Designing a minibinder for a Marinomonas head decoration protein

A phenylalanine in a loop near the N-terminus is the landmark of this site on the head decoration protein from Marinomonas. The starting design, a 91-residue minibinder, meets the target mainly through its first helix and its first and fourth strands.

Target sequence: MSDNYGMASVEDVSENFIPFITGEKPQITDTVTIASGSNVAQRALLGRVTATGKYIPCVKTATDGSQIPRRIAIYATDATAADALCPVYCEVECNPSLLVLDDSWSSTNEVKELLADQGIYLRLPV

Starting binder: GYIHLSEDLKIFLAEIVYRKFFKYVMKPKYPNLESLAILESKFKAEKGNIIIVNEKFLYRVDGKERTATAIFTFEFKDNEAKTLKMLWKEN

In silico complex, binder last:
């Protein structure tokens, strides 16, 4: 009847865990709308489009408001052809090495103080 | 013993579920998939370094929103996750 029982383990491949959260500060999270046209990676830096209130990857050279770092995607979210909901960190202490930035930013150092203004602190693990 | 499920570990596992569900189930079944997002993830540590992840998804195909569930069994050992089993269904 149903031919989709799912897959048993398909590969003998392990994935290594590297923690993103690097501090004792409790996380504050929310859910935002990712605007159609984006496929957002896990831990992507997000900005907010002023006119719509929707979020897209933060591009330094944007002029629609989304150039301002505001949130970090908790999960990857495919919104390629339709809007999609995405859980985000509003406040967190986190490992900058795992943050995903658009190529318009030269390094995480460029966003560090901007994110601190939002309650997001880039801290290496001790 | 039982694995301690920090928020970070939970998110790590939920992302593996998303990626594998997308790659092995949703994209092959719906080449015209418009969106896929996690709605909810639930976690249970079991004896023997086993973690069960029950994850619900919202997806859109041909202008219609639908939901699906994937249930993954992981062995988490030596700071690594290995997928032992994947089950899934659509609503």
């Amino acid at each position: 009847m149903s031919d989709n029982y799912g897959m048993a383990s398909v590969e003998d491949v392990s994935e290594n865990f590297i923690p993103f959260i690097t501090g004792e500060k409790p996380q504050i999270t929310d859910t935002v709308t990712i605007a159609s046209g984006s496929n957002v990676a896990q831990r992507a830096l997000l900005g907010r489009v002023t006119a719509t209130g929707k979020y897209i990857p933060c591009v330094k050279t944007a002029t629609d408001g989304s150039q301002i770092p505001r949130r970090i995607a908790i999960y990857a979210t495919d919104a390629t052809a339709a809007d999609a909901l995405c859980p985000v960190y509003c406040e967190v202490e986190c490992n900058p090495s795992l943050l995903v930035l658009d190529d318009s930013w030269s390094s995480t150092n460029e966003v560090k103080e901007l994110l601190a203004d939002q309650g997001i602190y880039l801290r290496l693990p001790v | 013993g039982y694995i301690h499920l920090s928020e970070d570990l939970k998110i790590f596992l939920a992302e593996i579920v998303y990626r594998k569900f997308f790659k092995y189930v949703m994209k092959p079944k719906y080449p015209n998939l418009e969106s896929l997002a996690i709605l909810e993830s639930k976690f249970k540590a079991e004896k023997g370094n086993i973690i069960i992840v029950n994850e619900k998804f919202l997806y859109r195909v041909d202008g219609k929103e639908r939901t699906a569930t994937a249930i993954f069994t992981f062995e988490f050992k030596d700071n690594e996750a290995k997928t032992l089993k994947m089950l899934w269904k659509e609503n």

All structures here are computed, and each outcome reflects a score for the modelled interface, unconfirmed by experiment. Every mutant is made from the current lead, the best design so far, beginning with the starting binder.

1. What does F12Y do in the binder's first helix? Prediction: It is expected to hurt greatly. Binder F12 lies against target E15, N16 and F17. Tyrosine keeps these contacts and adds hydrogen bonds to the backbone of target E15 and N16, so the contacts alone do not explain the loss. Burying a hydroxyl here may cost more than those bonds repay.

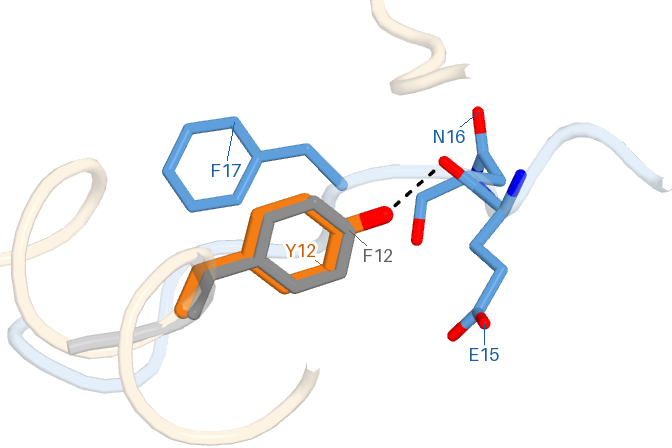
Binder F12Y beside target E15, N16 and F17, with the old side chain gray, the new one orange and target residues blue. Each close-up shows one of several predicted models, with close polar atoms joined by dashes; a bond that most other predictions lack is treated as absent in the text.

2. How does L9W+E15L, in the same helix, fare? Prediction: The mutant is far inferior by the score. In the lead, binder L9 touches target F17, while binder E15 rests on target Q42 and hydrogen-bonds to the backbone of A76. The mutant cannot be placed reliably on the target. Tryptophan's bulk or leucine's lack of a polar group could be responsible.

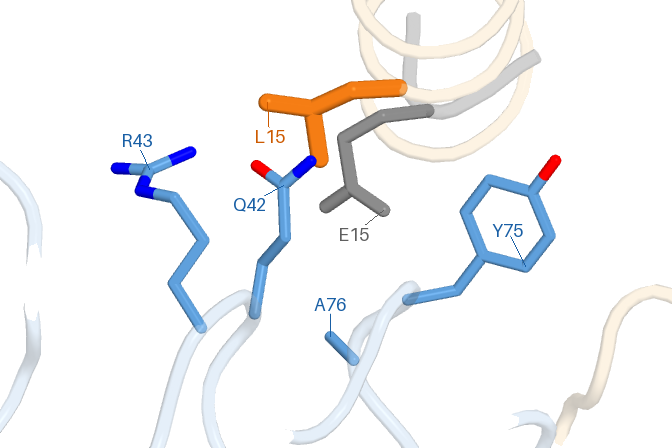
Binder E15L with target Q42, R43, Y75 and A76.

3. Does E34Q, in the binder's first strand, matter? Prediction: It is predicted to be harmless, but the lead stays unchanged. Binder residue 34 keeps its packing and backbone pairing with target A81 and extends the pairing to A82. Such bonds use main-chain atoms, which may be why either side chain serves.

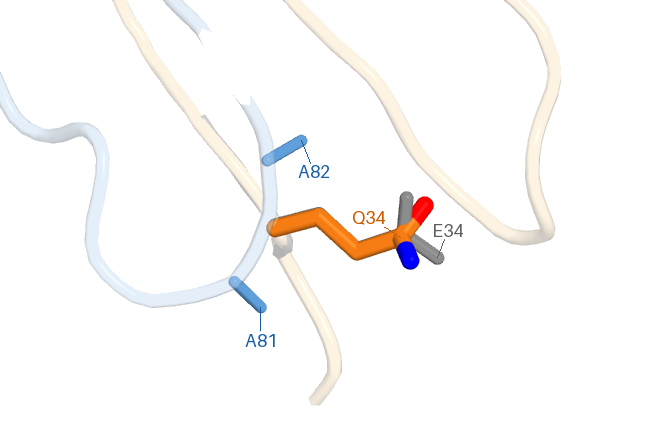
Binder E34Q next to target A81 and A82.

4. What follows from E15F+N79H, in the binder's helix and a loop? Prediction: The pair is predicted to be very harmful. Binder F15 touches target Q42 and A76 without glutamate's hydrogen bond. Binder H79 keeps the main-chain pairing with target F17 but loses asparagine's additional hydrogen bond and packing there. Binder Y18 also loses its bond to target D78, and binder E34 lets go of target A81. Neither substitution can be blamed alone.

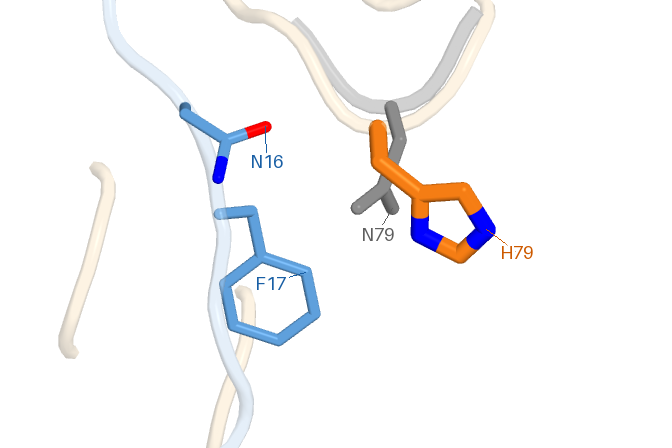
Binder N79H alongside target N16 and F17.

5. What about binder E15Y by itself? Prediction: It is inferior by the score. The ring trades target Q42 and A76 for I74, Y75 and P87. Although binder I11 gains contact with target Y89, binder Y18 and L36 lose their bonds to target D78, as does binder E34 to target A81. Accommodating the ring seems to disturb the neighboring strand pairing.

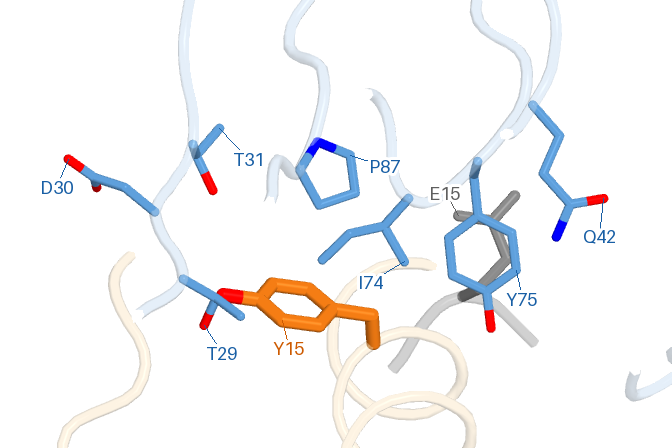
Binder E15Y amid target residues including Q42, I74, Y75 and P87.

6. How does the binder's first strand respond to I38S? Prediction: The substitution is expected to hurt. Serine still touches target Y75, but probably covers the aromatic ring less well than the larger, nonpolar isoleucine. Binder E15 also loses its bond to target A76, although binder M86 gains backbone pairing with target A8.

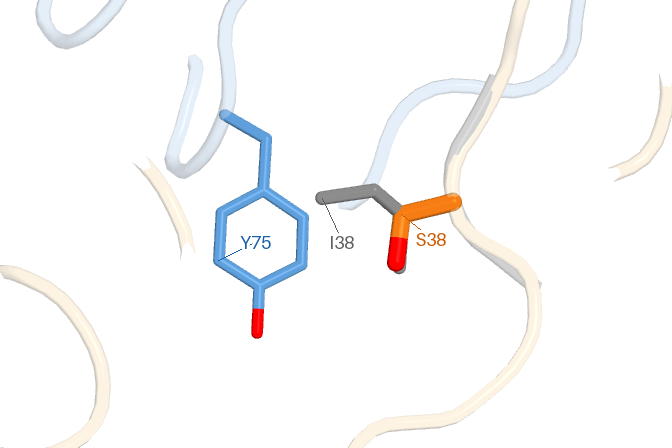
Binder I38S against target Y75.

7. What happens with D8Y in the binder's helix? Prediction: The score puts it far below the current lead. Binder D8 nestles among target F17, P19, F20 and I21, hydrogen-bonding to the backbone of F20 and I21. Tyrosine loses those bonds and the packing on F20. A short carboxylate is a good acceptor for backbone amides, which likely suits this loop.

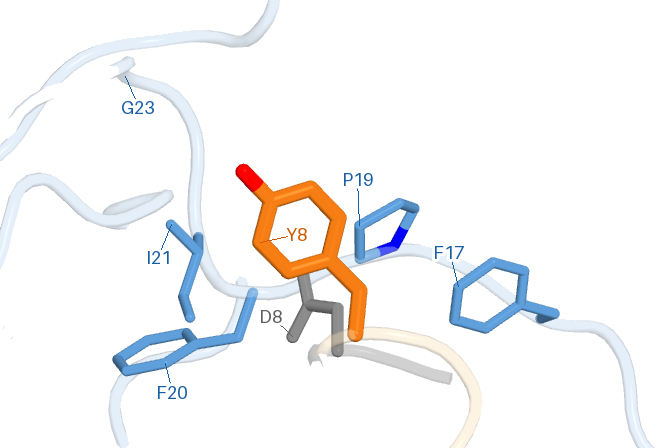
Binder D8Y with target F17, P19, F20, I21 and G23.

8. Does M86I, in the binder's fourth strand, make a difference? Prediction: It is about level by the score and is not kept. Methionine only grazes target G6, M7 and A8, whereas isoleucine pairs with the A8 backbone and packs against A8 and V10. Losses elsewhere may cancel this: binder E15 no longer bonds to target A76, and binder Y24 leaves target V10.

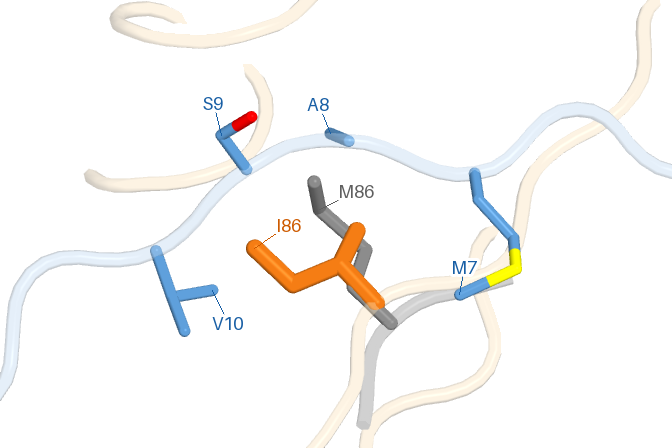
Binder M86I along target M7, A8, S9 and V10.

9. What is the effect of A14D+R19N in the binder's helix? Prediction: Together they are expected to hurt severely. In the lead, binder A14 sits against target Y75 and binder R19 forms a salt bridge with target E15. No dependable arrangement emerges for the mutant. Placing a carboxylate against the ring and removing the salt bridge are both plausible causes.

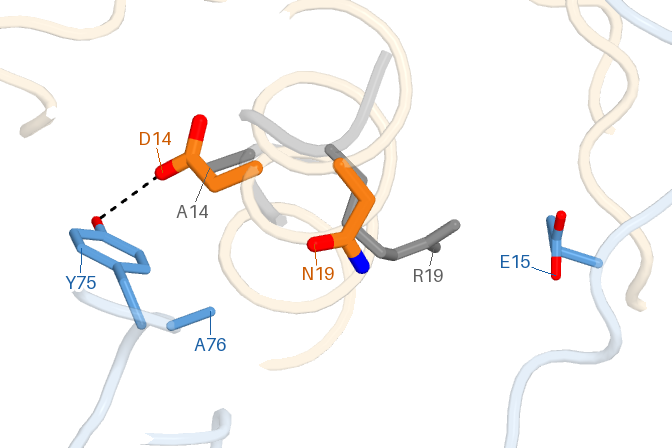
Binder A14D+R19N with target E15, Y75 and A76.

10. How does E34Q+A37S, in the binder's first strand, compare? Prediction: It is superior by the score and becomes the current lead. Backbone pairing at binder residue 34 spreads from target A81 to include T80 and A82, and binder Y24 gains contact with target S9. Binder S37, like alanine, merely brushes target T77, A84 and L85. Since E34Q alone is neutral, the serine appears to contribute, by itself or with glutamine, though its contacts do not show how.

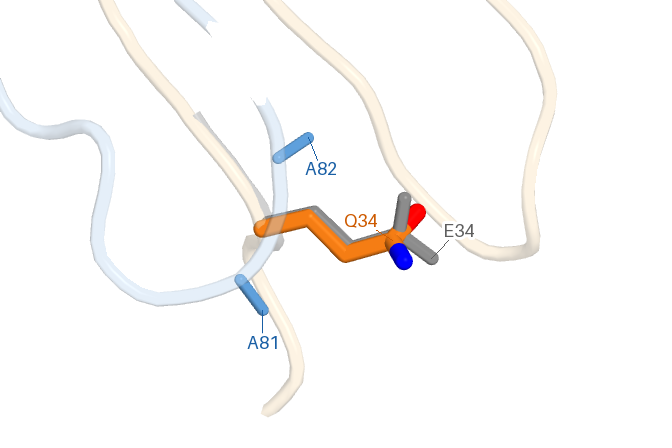
Binder E34Q facing target A81 and A82.

11. What comes of binder F12L+N79L? Prediction: This mutant is far inferior by the score. Binder F12 and N79 both contact target F17 in the lead, and with leucines there the model finds no convincing complex. Losing the aromatic surface, the hydrogen-bonding amide or both may loosen the hold on this loop.

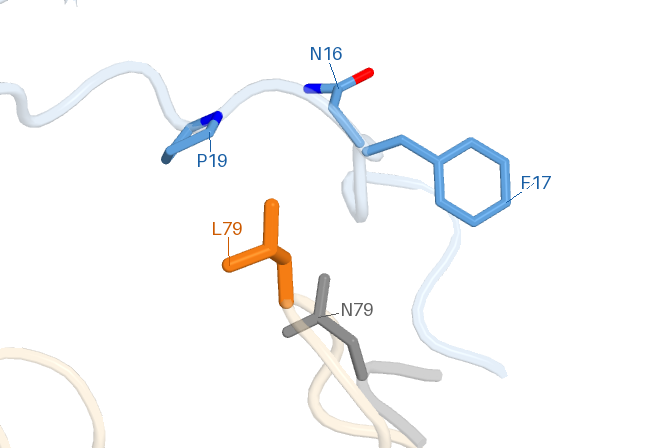
Binder N79L near target N16, F17 and P19.

12. And Q34E+M86L, in the binder's first and fourth strands? Prediction: The combination is predicted to be harmful. Binder E34 pairs with target A81 but no longer with T80 or A82. Binder L86 keeps methionine's packing on target A8 and V10 and adds backbone pairing with A8. Binder E15 loses its bond to target A76, and binder Y24 leaves target S9. The shorter pairing at 34 is a reasonable suspect, but it is not isolated.

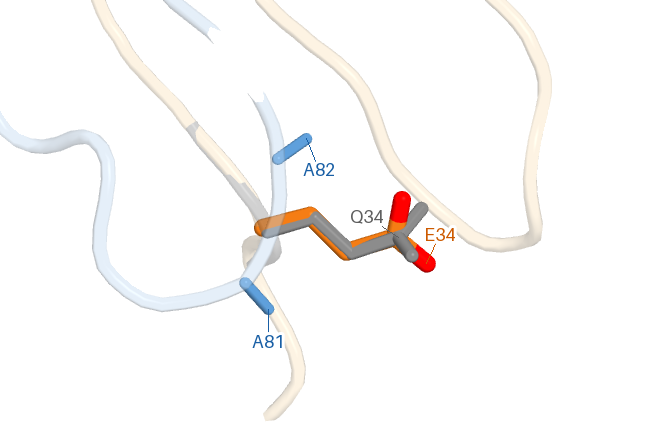
Binder Q34E beside target A81 and A82.

13. What does L9V change in the binder's helix? Prediction: It is predicted to be harmless, without displacing the lead. Valine still reaches target F17, suggesting that leucine's full length is unnecessary. Elsewhere, binder Y24 and K89 gain polar contacts with target E11 and D3 respectively, while binder N79 loses a bond to target F17 and binder E80 leaves target N16.

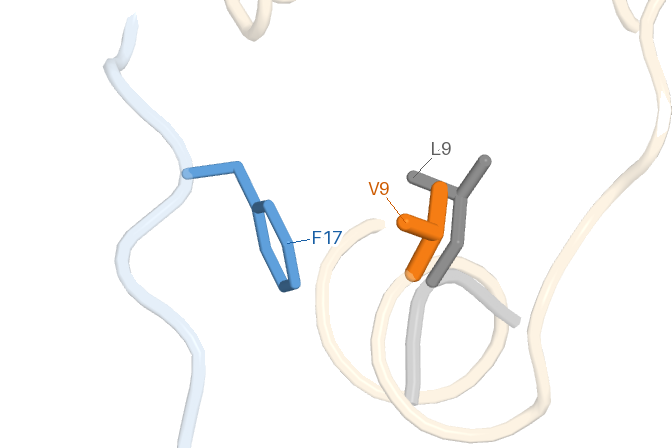
Binder L9V next to target F17.

14. How does the charge reversal E15R affect the binder? Prediction: It is expected to hurt badly. The mutant has no trustworthy placement, so new contacts cannot be read. Arginine is long and donates hydrogen bonds, so it probably cannot replace glutamate as an acceptor beside target Q42 and the A76 backbone.

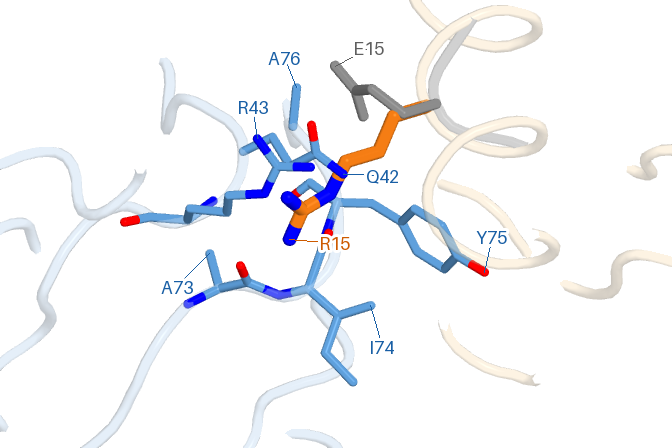
Binder E15R laid onto the earlier design's pose, near target Q42, R43, I74, Y75 and A76.

15. What happens when the binder's fourth strand takes L87R? Prediction: The score hardly moves, and the lead stands. Leucine touches target Y5 and M7, while arginine keeps only Y5. The aliphatic part of arginine may be an adequate stand-in against that ring.

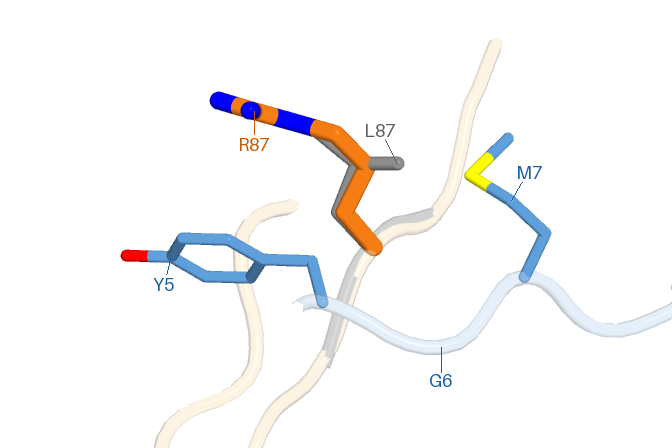
Binder L87R with target Y5, G6 and M7.

16. What about A81G in the same binder strand? Prediction: It is expected neither to help nor to hurt, and is not carried forward. Glycine preserves the backbone pairing with target E15, which needs no side chain. Binder S37 gains a bond to the backbone of target L85, and binder R60 meets target A82, without evident benefit.

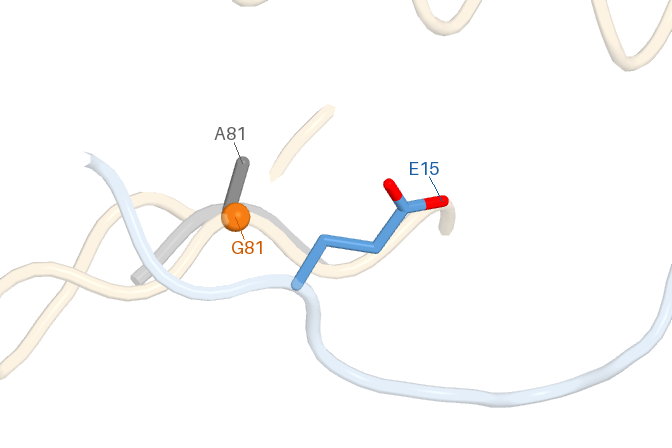
Binder A81G opposite target E15.

17. How does Y18L+W88T, in the binder's helix and fourth strand, fare? Prediction: It is inferior by the score. Binder L18 still touches target A76 but has no hydroxyl to bond to the D78 backbone. Binder T88 keeps backbone pairing with target G6 but loses tryptophan's packing. Binder Y24 also parts from target S9, V10 and E11, while binder M86 gains pairing with target A8. Either aromatic residue could be the one that matters.

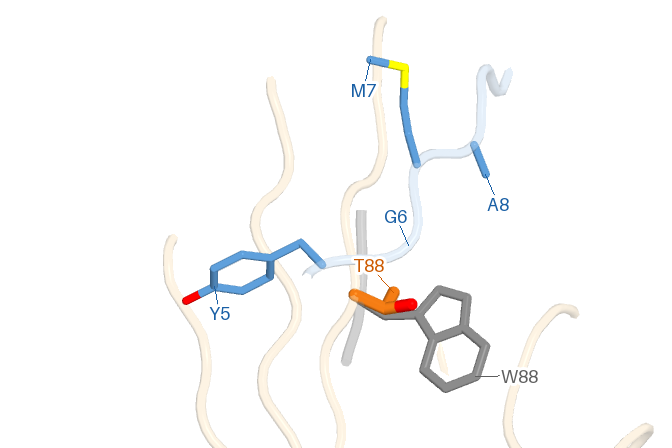
Binder W88T along target Y5, G6, M7 and A8.

18. What does L9Q do in the binder's helix? Prediction: It is predicted to be helpful, and the mutant becomes the current lead. Glutamine lies against target F17 as leucine does, while binder Y24 loses its contacts with target S9, V10 and E11. These changes do not explain the gain. Perhaps the position is partly exposed and suits a side chain with a polar tip.

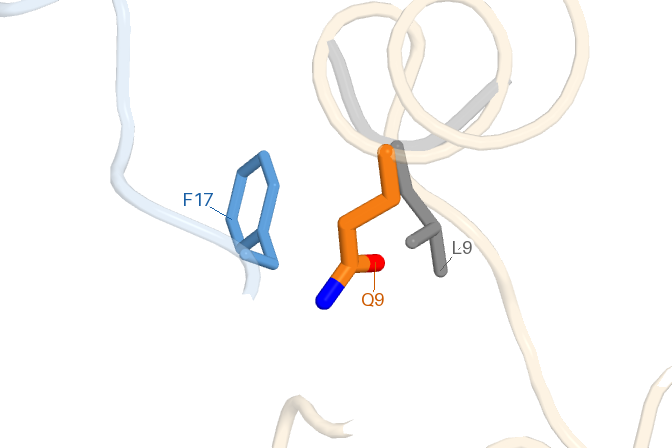
Binder L9Q beside target F17.

The best design overall carries L9Q+E34Q+A37S. It is far superior to the start by the score, and its interface is predicted with confidence.

Final binder: GYIHLSEDQKIFLAEIVYRKFFKYVMKPKYPNLQSLSILESKFKAEKGNIIIVNEKFLYRVDGKERTATAIFTFEFKDNEAKTLKMLWKEN

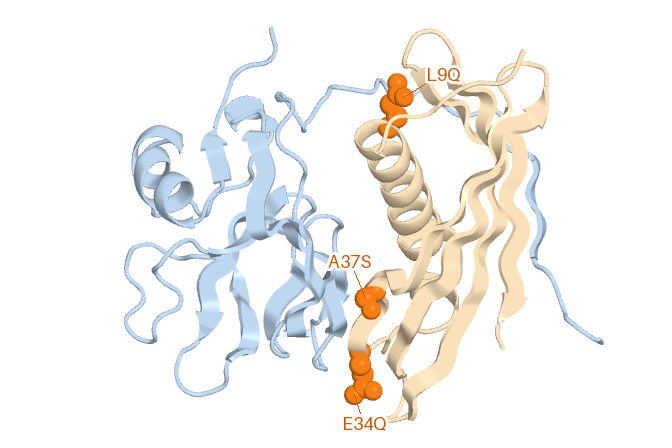
The whole final complex, with the target pale blue, the binder pale orange and side chains that differ from the start as orange spheres.

The predictions favor a binder that holds the target's F17 loop with a short acceptor at binder position 8 and a phenylalanine at 12, with tyrosine to be avoided at both. Beside them, glutamine is preferred to leucine at 9. Binder N79 seems worth keeping, although it is changed only in pairs.

Around target Y75 and A76, they favor glutamate at binder position 15, where tyrosine and arginine are predicted to be harmful, and nonpolar isoleucine over serine at 38. Paired substitutions suggest, less firmly, retaining the binder's small A14, positive R19 and aromatic Y18 and W88.

Backbone pairing completes the modelled interface, joining the binder's first strand to the target's D78 to A82 stretch and its fourth strand to the target's N-terminal segment. Binder Q34 with S37 is favored, while binder positions 81, 86 and 87 tolerate glycine, isoleucine and arginine respectively. Above all, the predictions argue against trading a hydrogen bond to the target's backbone for extra bulk.